# Reshaping a minibinder for carboxymuconolactone decarboxylase

We started with a 79-residue minibinder that laid two helices and a trailing loop against its target, carboxymuconolactone decarboxylase from Anaeromyxobacter.

Starting design: SEREREIRQLRRQMRQLQRQTKKLVRRLIQNPDLSQETRIKILAQIFILDEQWYKAKRELDRRNGGEPPDDDNFGFYFD

Target: MSQKKLPENFLRFTKTHPEIYAAFEELGRRLHESGPLSERERRLVKLGIAVGLGTEGGVHSAVRFATAGGCSREDLAHVVRLAITTIGWPSALAAMSWVDDLAGEEE

Predicted structure:
């Protein structure tokens, strides 16, 4: 059974299509610069989007970016609580568990 | 107990991996002028650490009687 690792596939793509990857990164940069939201606000919005999409990896990634950028665990928890009335309790509680996987009471 | 010791070891491993990943993500955030080559190298290292973290988490979940997550549920670090 062939098992391909994401790093290998990612590296292959960037070697094969460096211009496409560069354009993707430039788009991301321009989107972050395109409006009035602060970096903190943007990271919380990105977490909210990941919570709404409901993927473990997406929420983990958004938490890593937000935490590394200085957002507190309480900031992240508040984002998830806001989602309860939009995506429902079971989905929101799953997302909270994913936040806590990385931003639990750890120093 | 042997099971309890193995669980503590997995949790310790996961915390170490998380700390390493946090440093690399912070480096990406705090250094927007890095070359594309350097950013790609950092992202690749993050993916490697993330894979190791998920392996440890799947083993931890299995020892606690939980269902392991899908193998395709790796994080994607694209901003």

The binder's first helix crossed the target's Arg64, Phe65 and Ala68. Its second covered a hydrophobic patch around target Phe10 and made salt bridges to Glu25, Arg64 and Asp101, while the loop brought aromatic rings to both surfaces. All structures here are models, and every verdict on binding is a prediction computed from them.

Each step swapped binder residues in the running best, and only predicted improvements were carried forward.

## 1. Arg39 to Phe, Asp79 to His

Swapping Arg39 to Phe and Asp79 to His was predicted to impair binding. Arg39, in the second helix, had paired with target Glu25, and the terminal Asp79 had met target His32 and Lys46. The variant could not be placed reliably, so we can only suspect that removing charges beside oppositely charged target residues was costly.

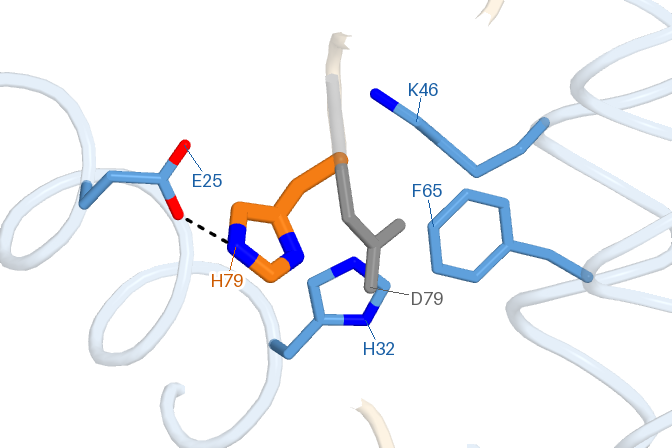
Asp79 to His near target Glu25, His32, Lys46 and Phe65, with the old side chain gray, the new one orange and target residues blue. Dashes in these pictures mark polar contacts in a single prediction; some don't hold up in repeat predictions, and the text doesn't count them.

## 2. Asp50 to Glu, Pro69 to Val

Asp50 to Glu with Pro69 to Val left predicted binding about the same. On the second helix, the longer acid kept the salt bridge to target Arg64 and also leaned against it. In the loop, valine only grazed target Glu56, as proline had.

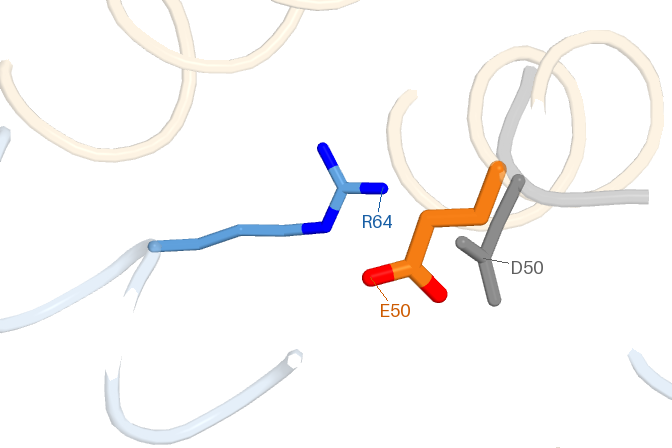
Asp50 to Glu beside target Arg64.

## 3. Phe74 to Asn, Phe76 to Asn

The loop swaps Phe74 to Asn and Phe76 to Asn were neither favored nor disfavored by the calculation. Phe74 had hardly reached the target, and Phe76 had used its backbone for a hydrogen bond to target Ser61, which was now lost. Apparently neither ring was essential.

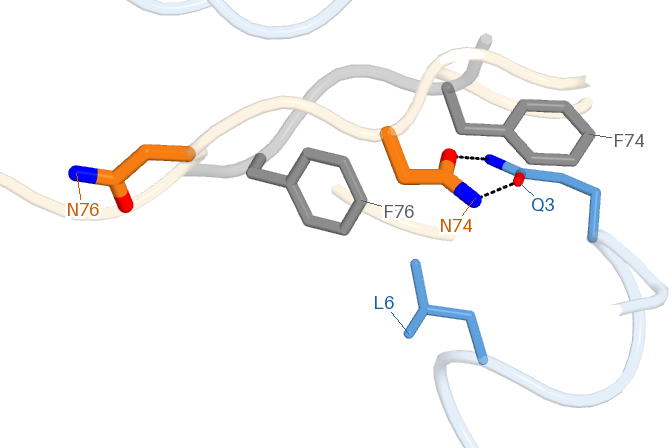
Phe74 to Asn and Phe76 to Asn near target Gln3 and Leu6, with the old binder laid onto the new pose.

## 4. Phe47 to Glu, Ile48 to Leu

With Phe47 to Glu and Ile48 to Leu, the design was expected to be a weaker binder. These second-helix neighbors had together covered target Leu6, Pro7 and Phe10. Burying a charge there is a plausible culprit, but no dependable model of the complex emerged, and leucine's share is unknown.

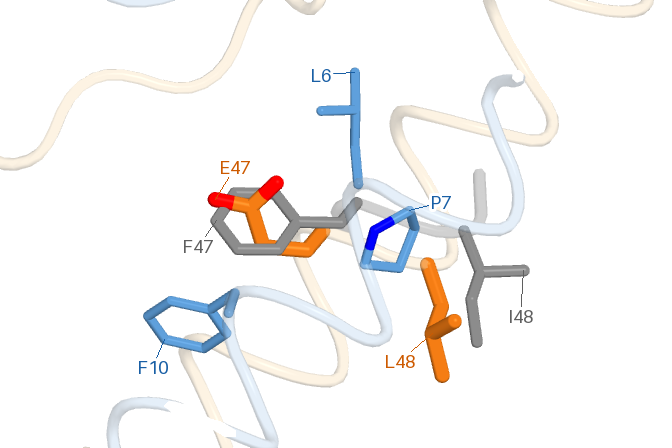
Phe47 to Glu and Ile48 to Leu by target Leu6, Pro7 and Phe10.

## 5. Tyr54 to Trp, Phe78 to Leu

Tyr54 to Trp plus Phe78 to Leu was disfavored by the calculation. Tyr54, in the second helix, had hydrogen-bonded to target His60, while the loop's Phe78 had nestled among target Phe10, Tyr21 and Phe24. Leucine may fill that aromatic pocket poorly, or tryptophan may crowd its site; the new arrangement was too uncertain to tell.

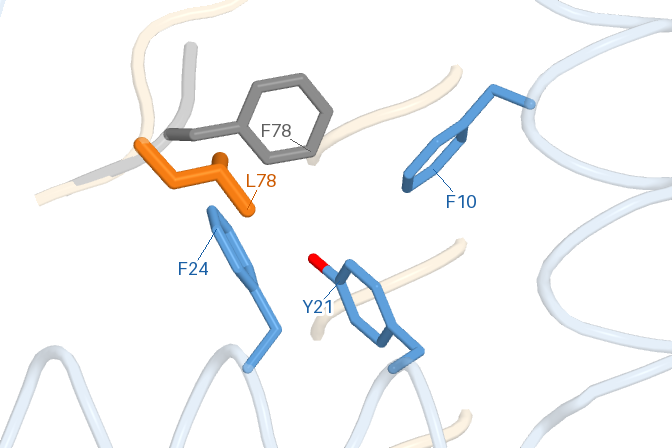
Phe78 to Leu among target Phe10, Tyr21 and Phe24.

## 6. Gln36 to Met

Gln36 to Met was predicted to improve binding, giving a new running best. Early in the second helix, glutamine had rested on target Tyr21. Methionine kept that contact and reached target Ala22 too, suggesting that a flexible nonpolar chain suits this ring and methyl group better than an amide does.

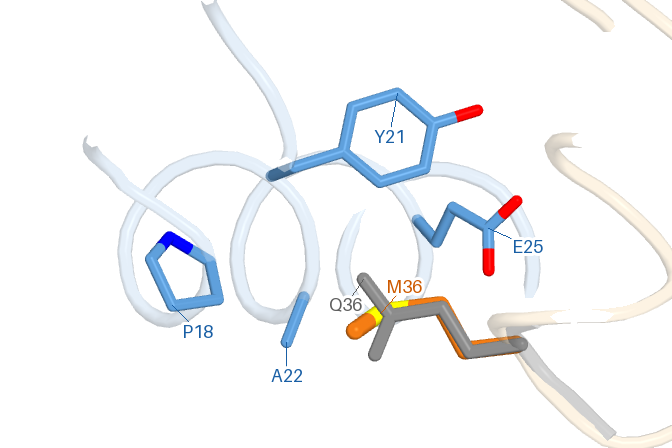
Gln36 to Met near target Pro18, Tyr21, Ala22 and Glu25.

## 7. Lys22 to Val, Asp70 to Ser

Lys22 to Val and Asp70 to Ser were together favored by the calculation, and both were kept. On the first helix, lysine had touched target Ala68; valine covered Thr67 as well, and binder Arg26 gained a hydrogen bond to Ala68's backbone. Loop position 70 made no lasting contact either way, though binder Asp79 gained a salt bridge to target Lys46. A snugger helix may have helped, but we cannot divide the credit.

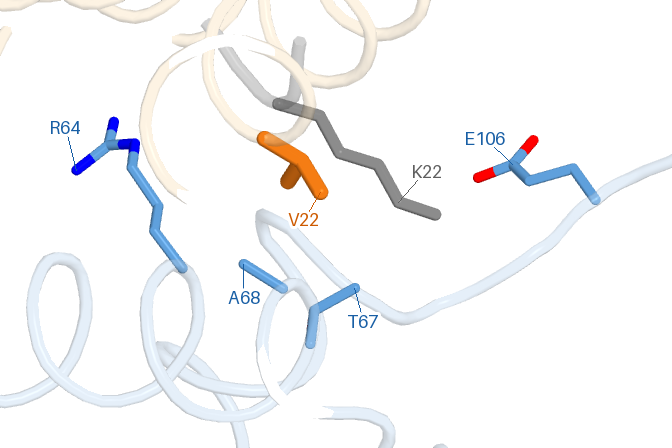
Lys22 to Val near target Arg64, Thr67 and Ala68.

## 8. Thr21 to Ile, Asn73 to Ala

Thr21 to Ile with Asn73 to Ala gave what was expected to be a stronger binder, which became the running best. Like threonine, isoleucine lay against target Arg64 from the first helix, perhaps matching its hydrocarbon stem better. Alanine gave up the loop's hydrogen bond to target Glu56, so the contacts alone don't explain the gain.

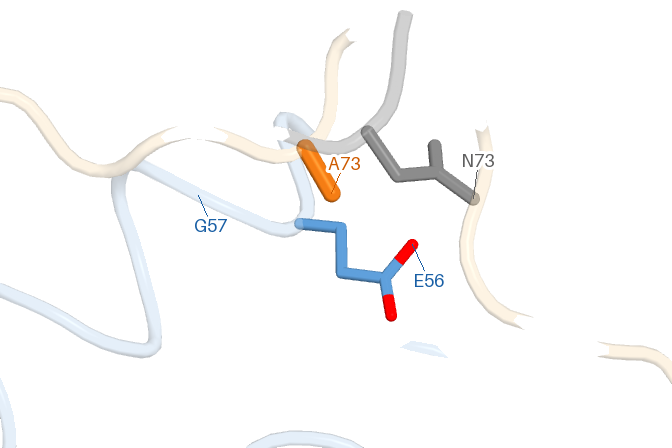
Asn73 to Ala beside target Glu56 and Gly57.

## 9. Phe74 to Gln

On its own, Phe74 to Gln was predicted to improve binding and was carried forward. By now the loop's ring had settled on target Leu6 and Pro7, whereas glutamine only skimmed the surface. Binder Ile48 took up contact with Pro7, and Asp79 recovered a salt bridge to target Lys46 lost in the previous step. The ring may have been competing with its neighbors.

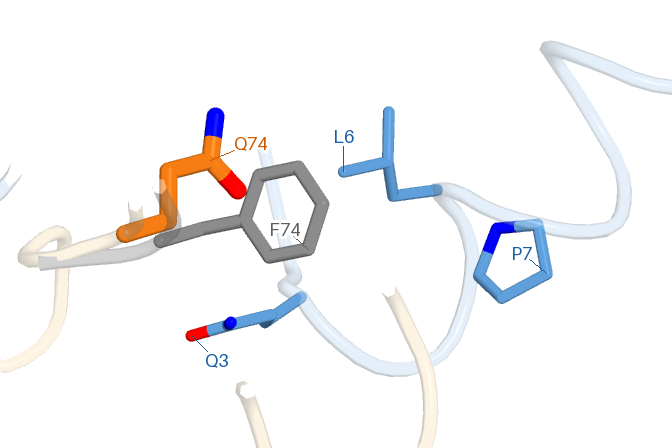
Phe74 to Gln near target Gln3, Leu6 and Pro7.

## 10. Tyr54 to Asn

Tyr54 to Asn made little difference to predicted binding and was not kept. Tyrosine had lain against target His60 and hydrogen-bonded to it; the shorter asparagine scarcely reached it. Either that contact was worth little, or new loop contacts with target Gly57 and Leu6 compensated.

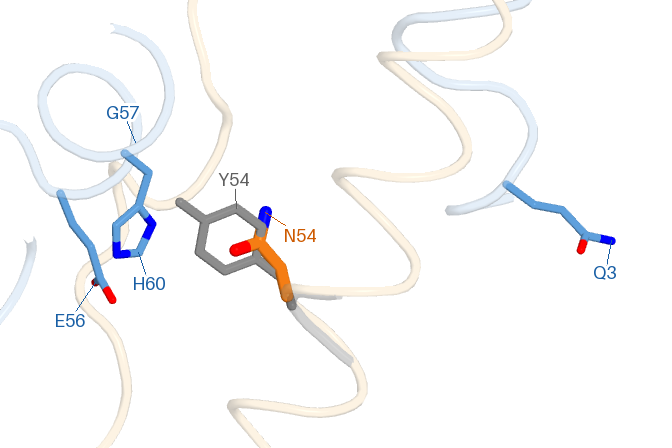
Tyr54 to Asn near target Glu56, Gly57 and His60.

## 11. Asp71 to Glu, Phe78 to Ala

Changing Asp71 to Glu and Phe78 to Ala in the loop was predicted to impair binding. Either acid at position 71 merely brushed target Gln3. Alanine, however, retained only Phe24 of the target's aromatic pocket, losing Phe10 and Tyr21. An underfilled pocket would fit step 5 too, although neither step changed Phe78 alone.

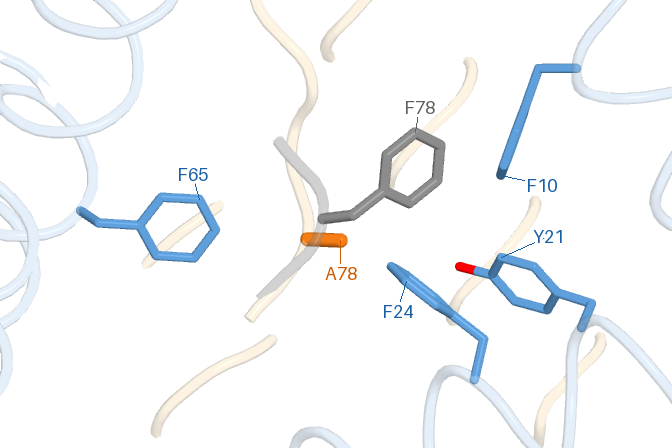
Phe78 to Ala among target Phe10, Tyr21, Phe24 and Phe65.

## 12. Ile40 to Met

After Ile40 to Met, the design was expected to bind more weakly. From the second helix, isoleucine had spanned target Phe10, Thr14 and Tyr21, and methionine let go of Phe10. Both side chains are hydrophobic, so the branched shape probably mattered.

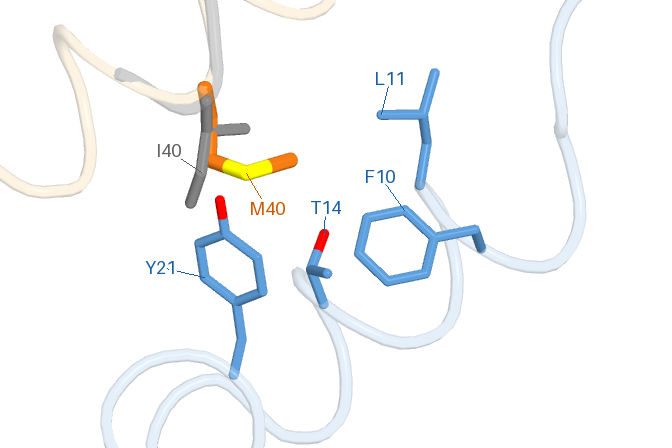
Ile40 to Met by target Phe10, Leu11, Thr14 and Tyr21.

## 13. Tyr77 to Phe

Tyr77 to Phe was disfavored by the calculation. This loop tyrosine had sat against target Ser61, Arg64 and Phe65, hydrogen-bonding to the arginine. With just the hydroxyl removed, the bond vanished and the ring made only glancing contact. The hydroxyl seems to have held the ring in place.

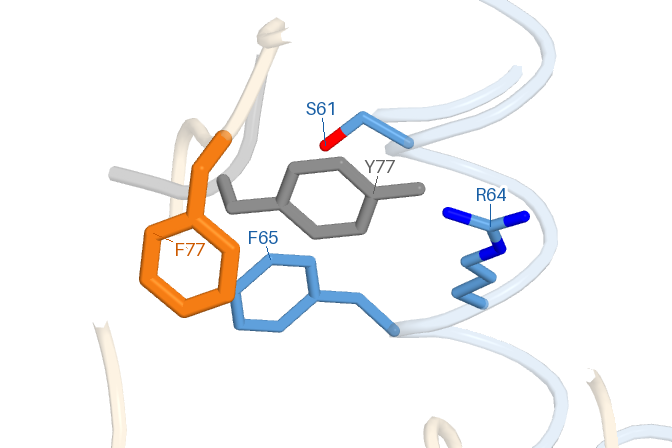
Tyr77 to Phe beside target Ser61, Arg64 and Phe65.

## 14. Gln18 to Asn, Phe47 to Tyr

With Gln18 to Asn and Phe47 to Tyr, predicted binding held steady. On the first helix, asparagine preserved a hydrogen bond to target Arg64 but lost Leu102. Tyrosine stayed on target Leu6 and traded Phe10 for Pro7. Compared with step 4, this suggests that position 47 accepts another ring more readily than a charge.

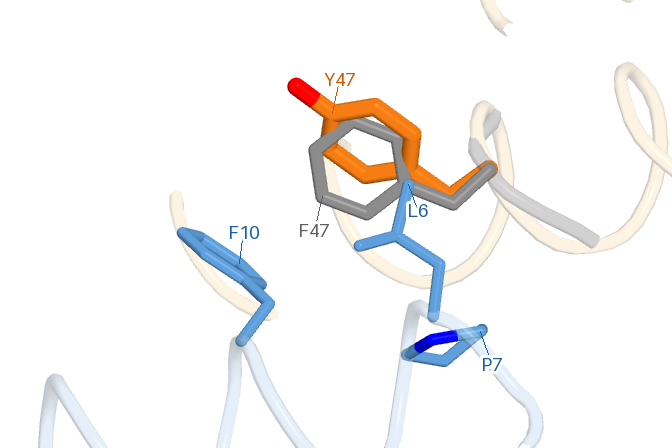
Phe47 to Tyr by target Leu6, Pro7 and Phe10.

## 15. Val25 to Leu, Glu51 to Asp

The design carrying Val25 to Leu and Glu51 to Asp was expected to bind about as well as the running best. Leucine, on the first helix, kept target Phe65 while shifting from Ala68 to Arg64. The shorter acid, on the second, kept target Gln3 but lost Lys4. These conservative swaps seem mostly to have redistributed contacts.

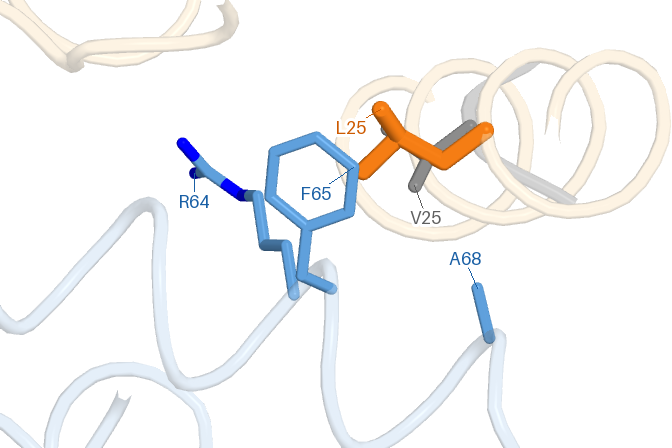
Val25 to Leu near target Arg64, Phe65 and Ala68.

## 16. Gln18 to Met, Gly75 to Asp

Together, Gln18 to Met and Gly75 to Asp were predicted to impair binding. Methionine lay along target Arg64, Thr67 and Leu102 without glutamine's hydrogen bond. Where glycine had made little contact, aspartate formed a salt bridge to Arg64, but binder Asp79 lost its own to target Lys46. Those losses, or reduced loop flexibility, may have outweighed the new bridge.

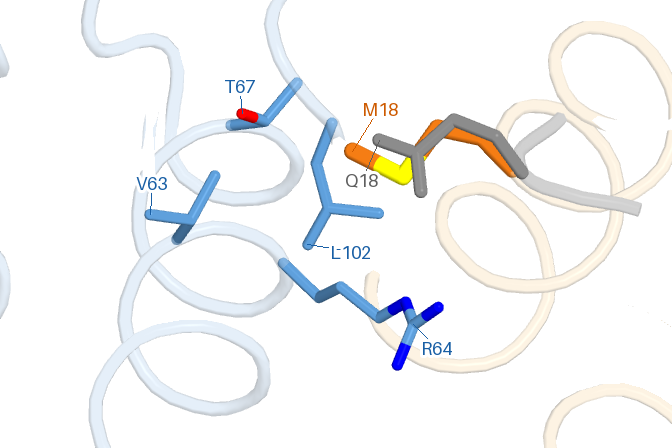
Gln18 to Met near target Val63, Arg64, Thr67 and Leu102.

## 17. Arg11 to Phe, Asp50 to Glu

Arg11 to Phe combined with Asp50 to Glu was disfavored by the calculation. Position 11, on the first helix, had no stable target contact before or after. Glutamate again kept the bridge to target Arg64, but binder Tyr77 lost its hold on that arginine. Since glutamate was tolerated in step 2, any harm from it may depend on its surroundings, and the swap at position 11 could also be responsible.

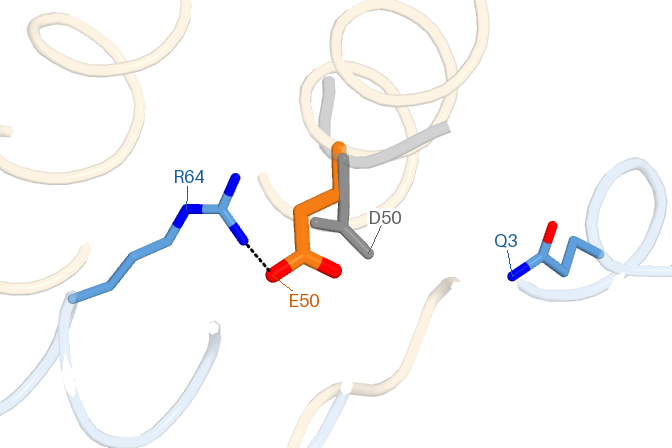
Asp50 to Glu with target Gln3 and Arg64.

## 18. Arg58 to Glu

Arg58 to Glu was expected to make a weaker binder. This second-helix arginine had only grazed target Gln3, and glutamate found no steady partner, so local contacts explain little. The charge reversal may have acted through the loop, where binder Asp79 again lost its bridge to target Lys46.

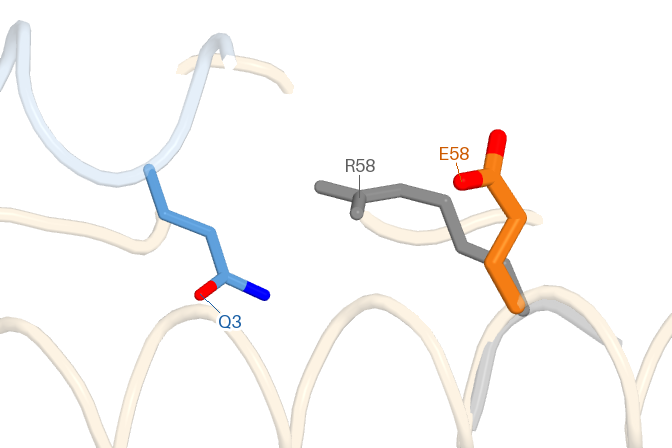
Arg58 to Glu near target Gln3.

## What this target wants

The overall best came from step 9 and was predicted to bind far better than the start. It carried Thr21 to Ile, Lys22 to Val, Gln36 to Met, Asp70 to Ser, Asn73 to Ala and Phe74 to Gln, and its interface was modeled with confidence.

Final design: SEREREIRQLRRQMRQLQRQIVKLVRRLIQNPDLSMETRIKILAQIFILDEQWYKAKRELDRRNGGEPPSDDAQGFYFD

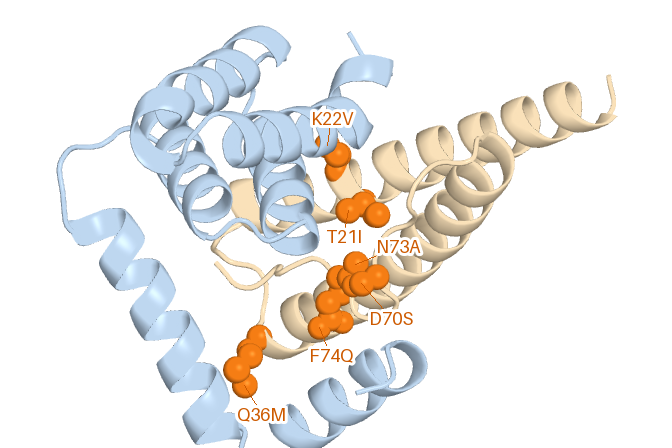
The final complex, with the target pale blue, the binder pale orange and side chains that differ from the start as orange spheres.

The predictions favor well-fitted hydrophobic side chains on two target surfaces. Over the stretch from Leu6 to Phe24, the binder offered methionine at 36, branched isoleucine at 40 and aromatic rings at 47 and 78. Along target Arg64 to Ala68, it placed aliphatic residues at 21, 22, 25 and 29.

Around that core, they favor binder Tyr77 with its hydroxyl on target Arg64, and glutamine over phenylalanine at 74. The best model also matched charges, pairing binder Arg39, Asp50, Lys57 and Asp79 with target Glu25, Arg64, Asp101 and Lys46, respectively.

The clearest things to avoid, from single swaps, are methionine at 40, an acid at 58 and loss of the hydroxyl at 77. More tentatively, from paired swaps, the predictions favor keeping charge out of position 47, a full ring at 78 and the charges at 39 and 79.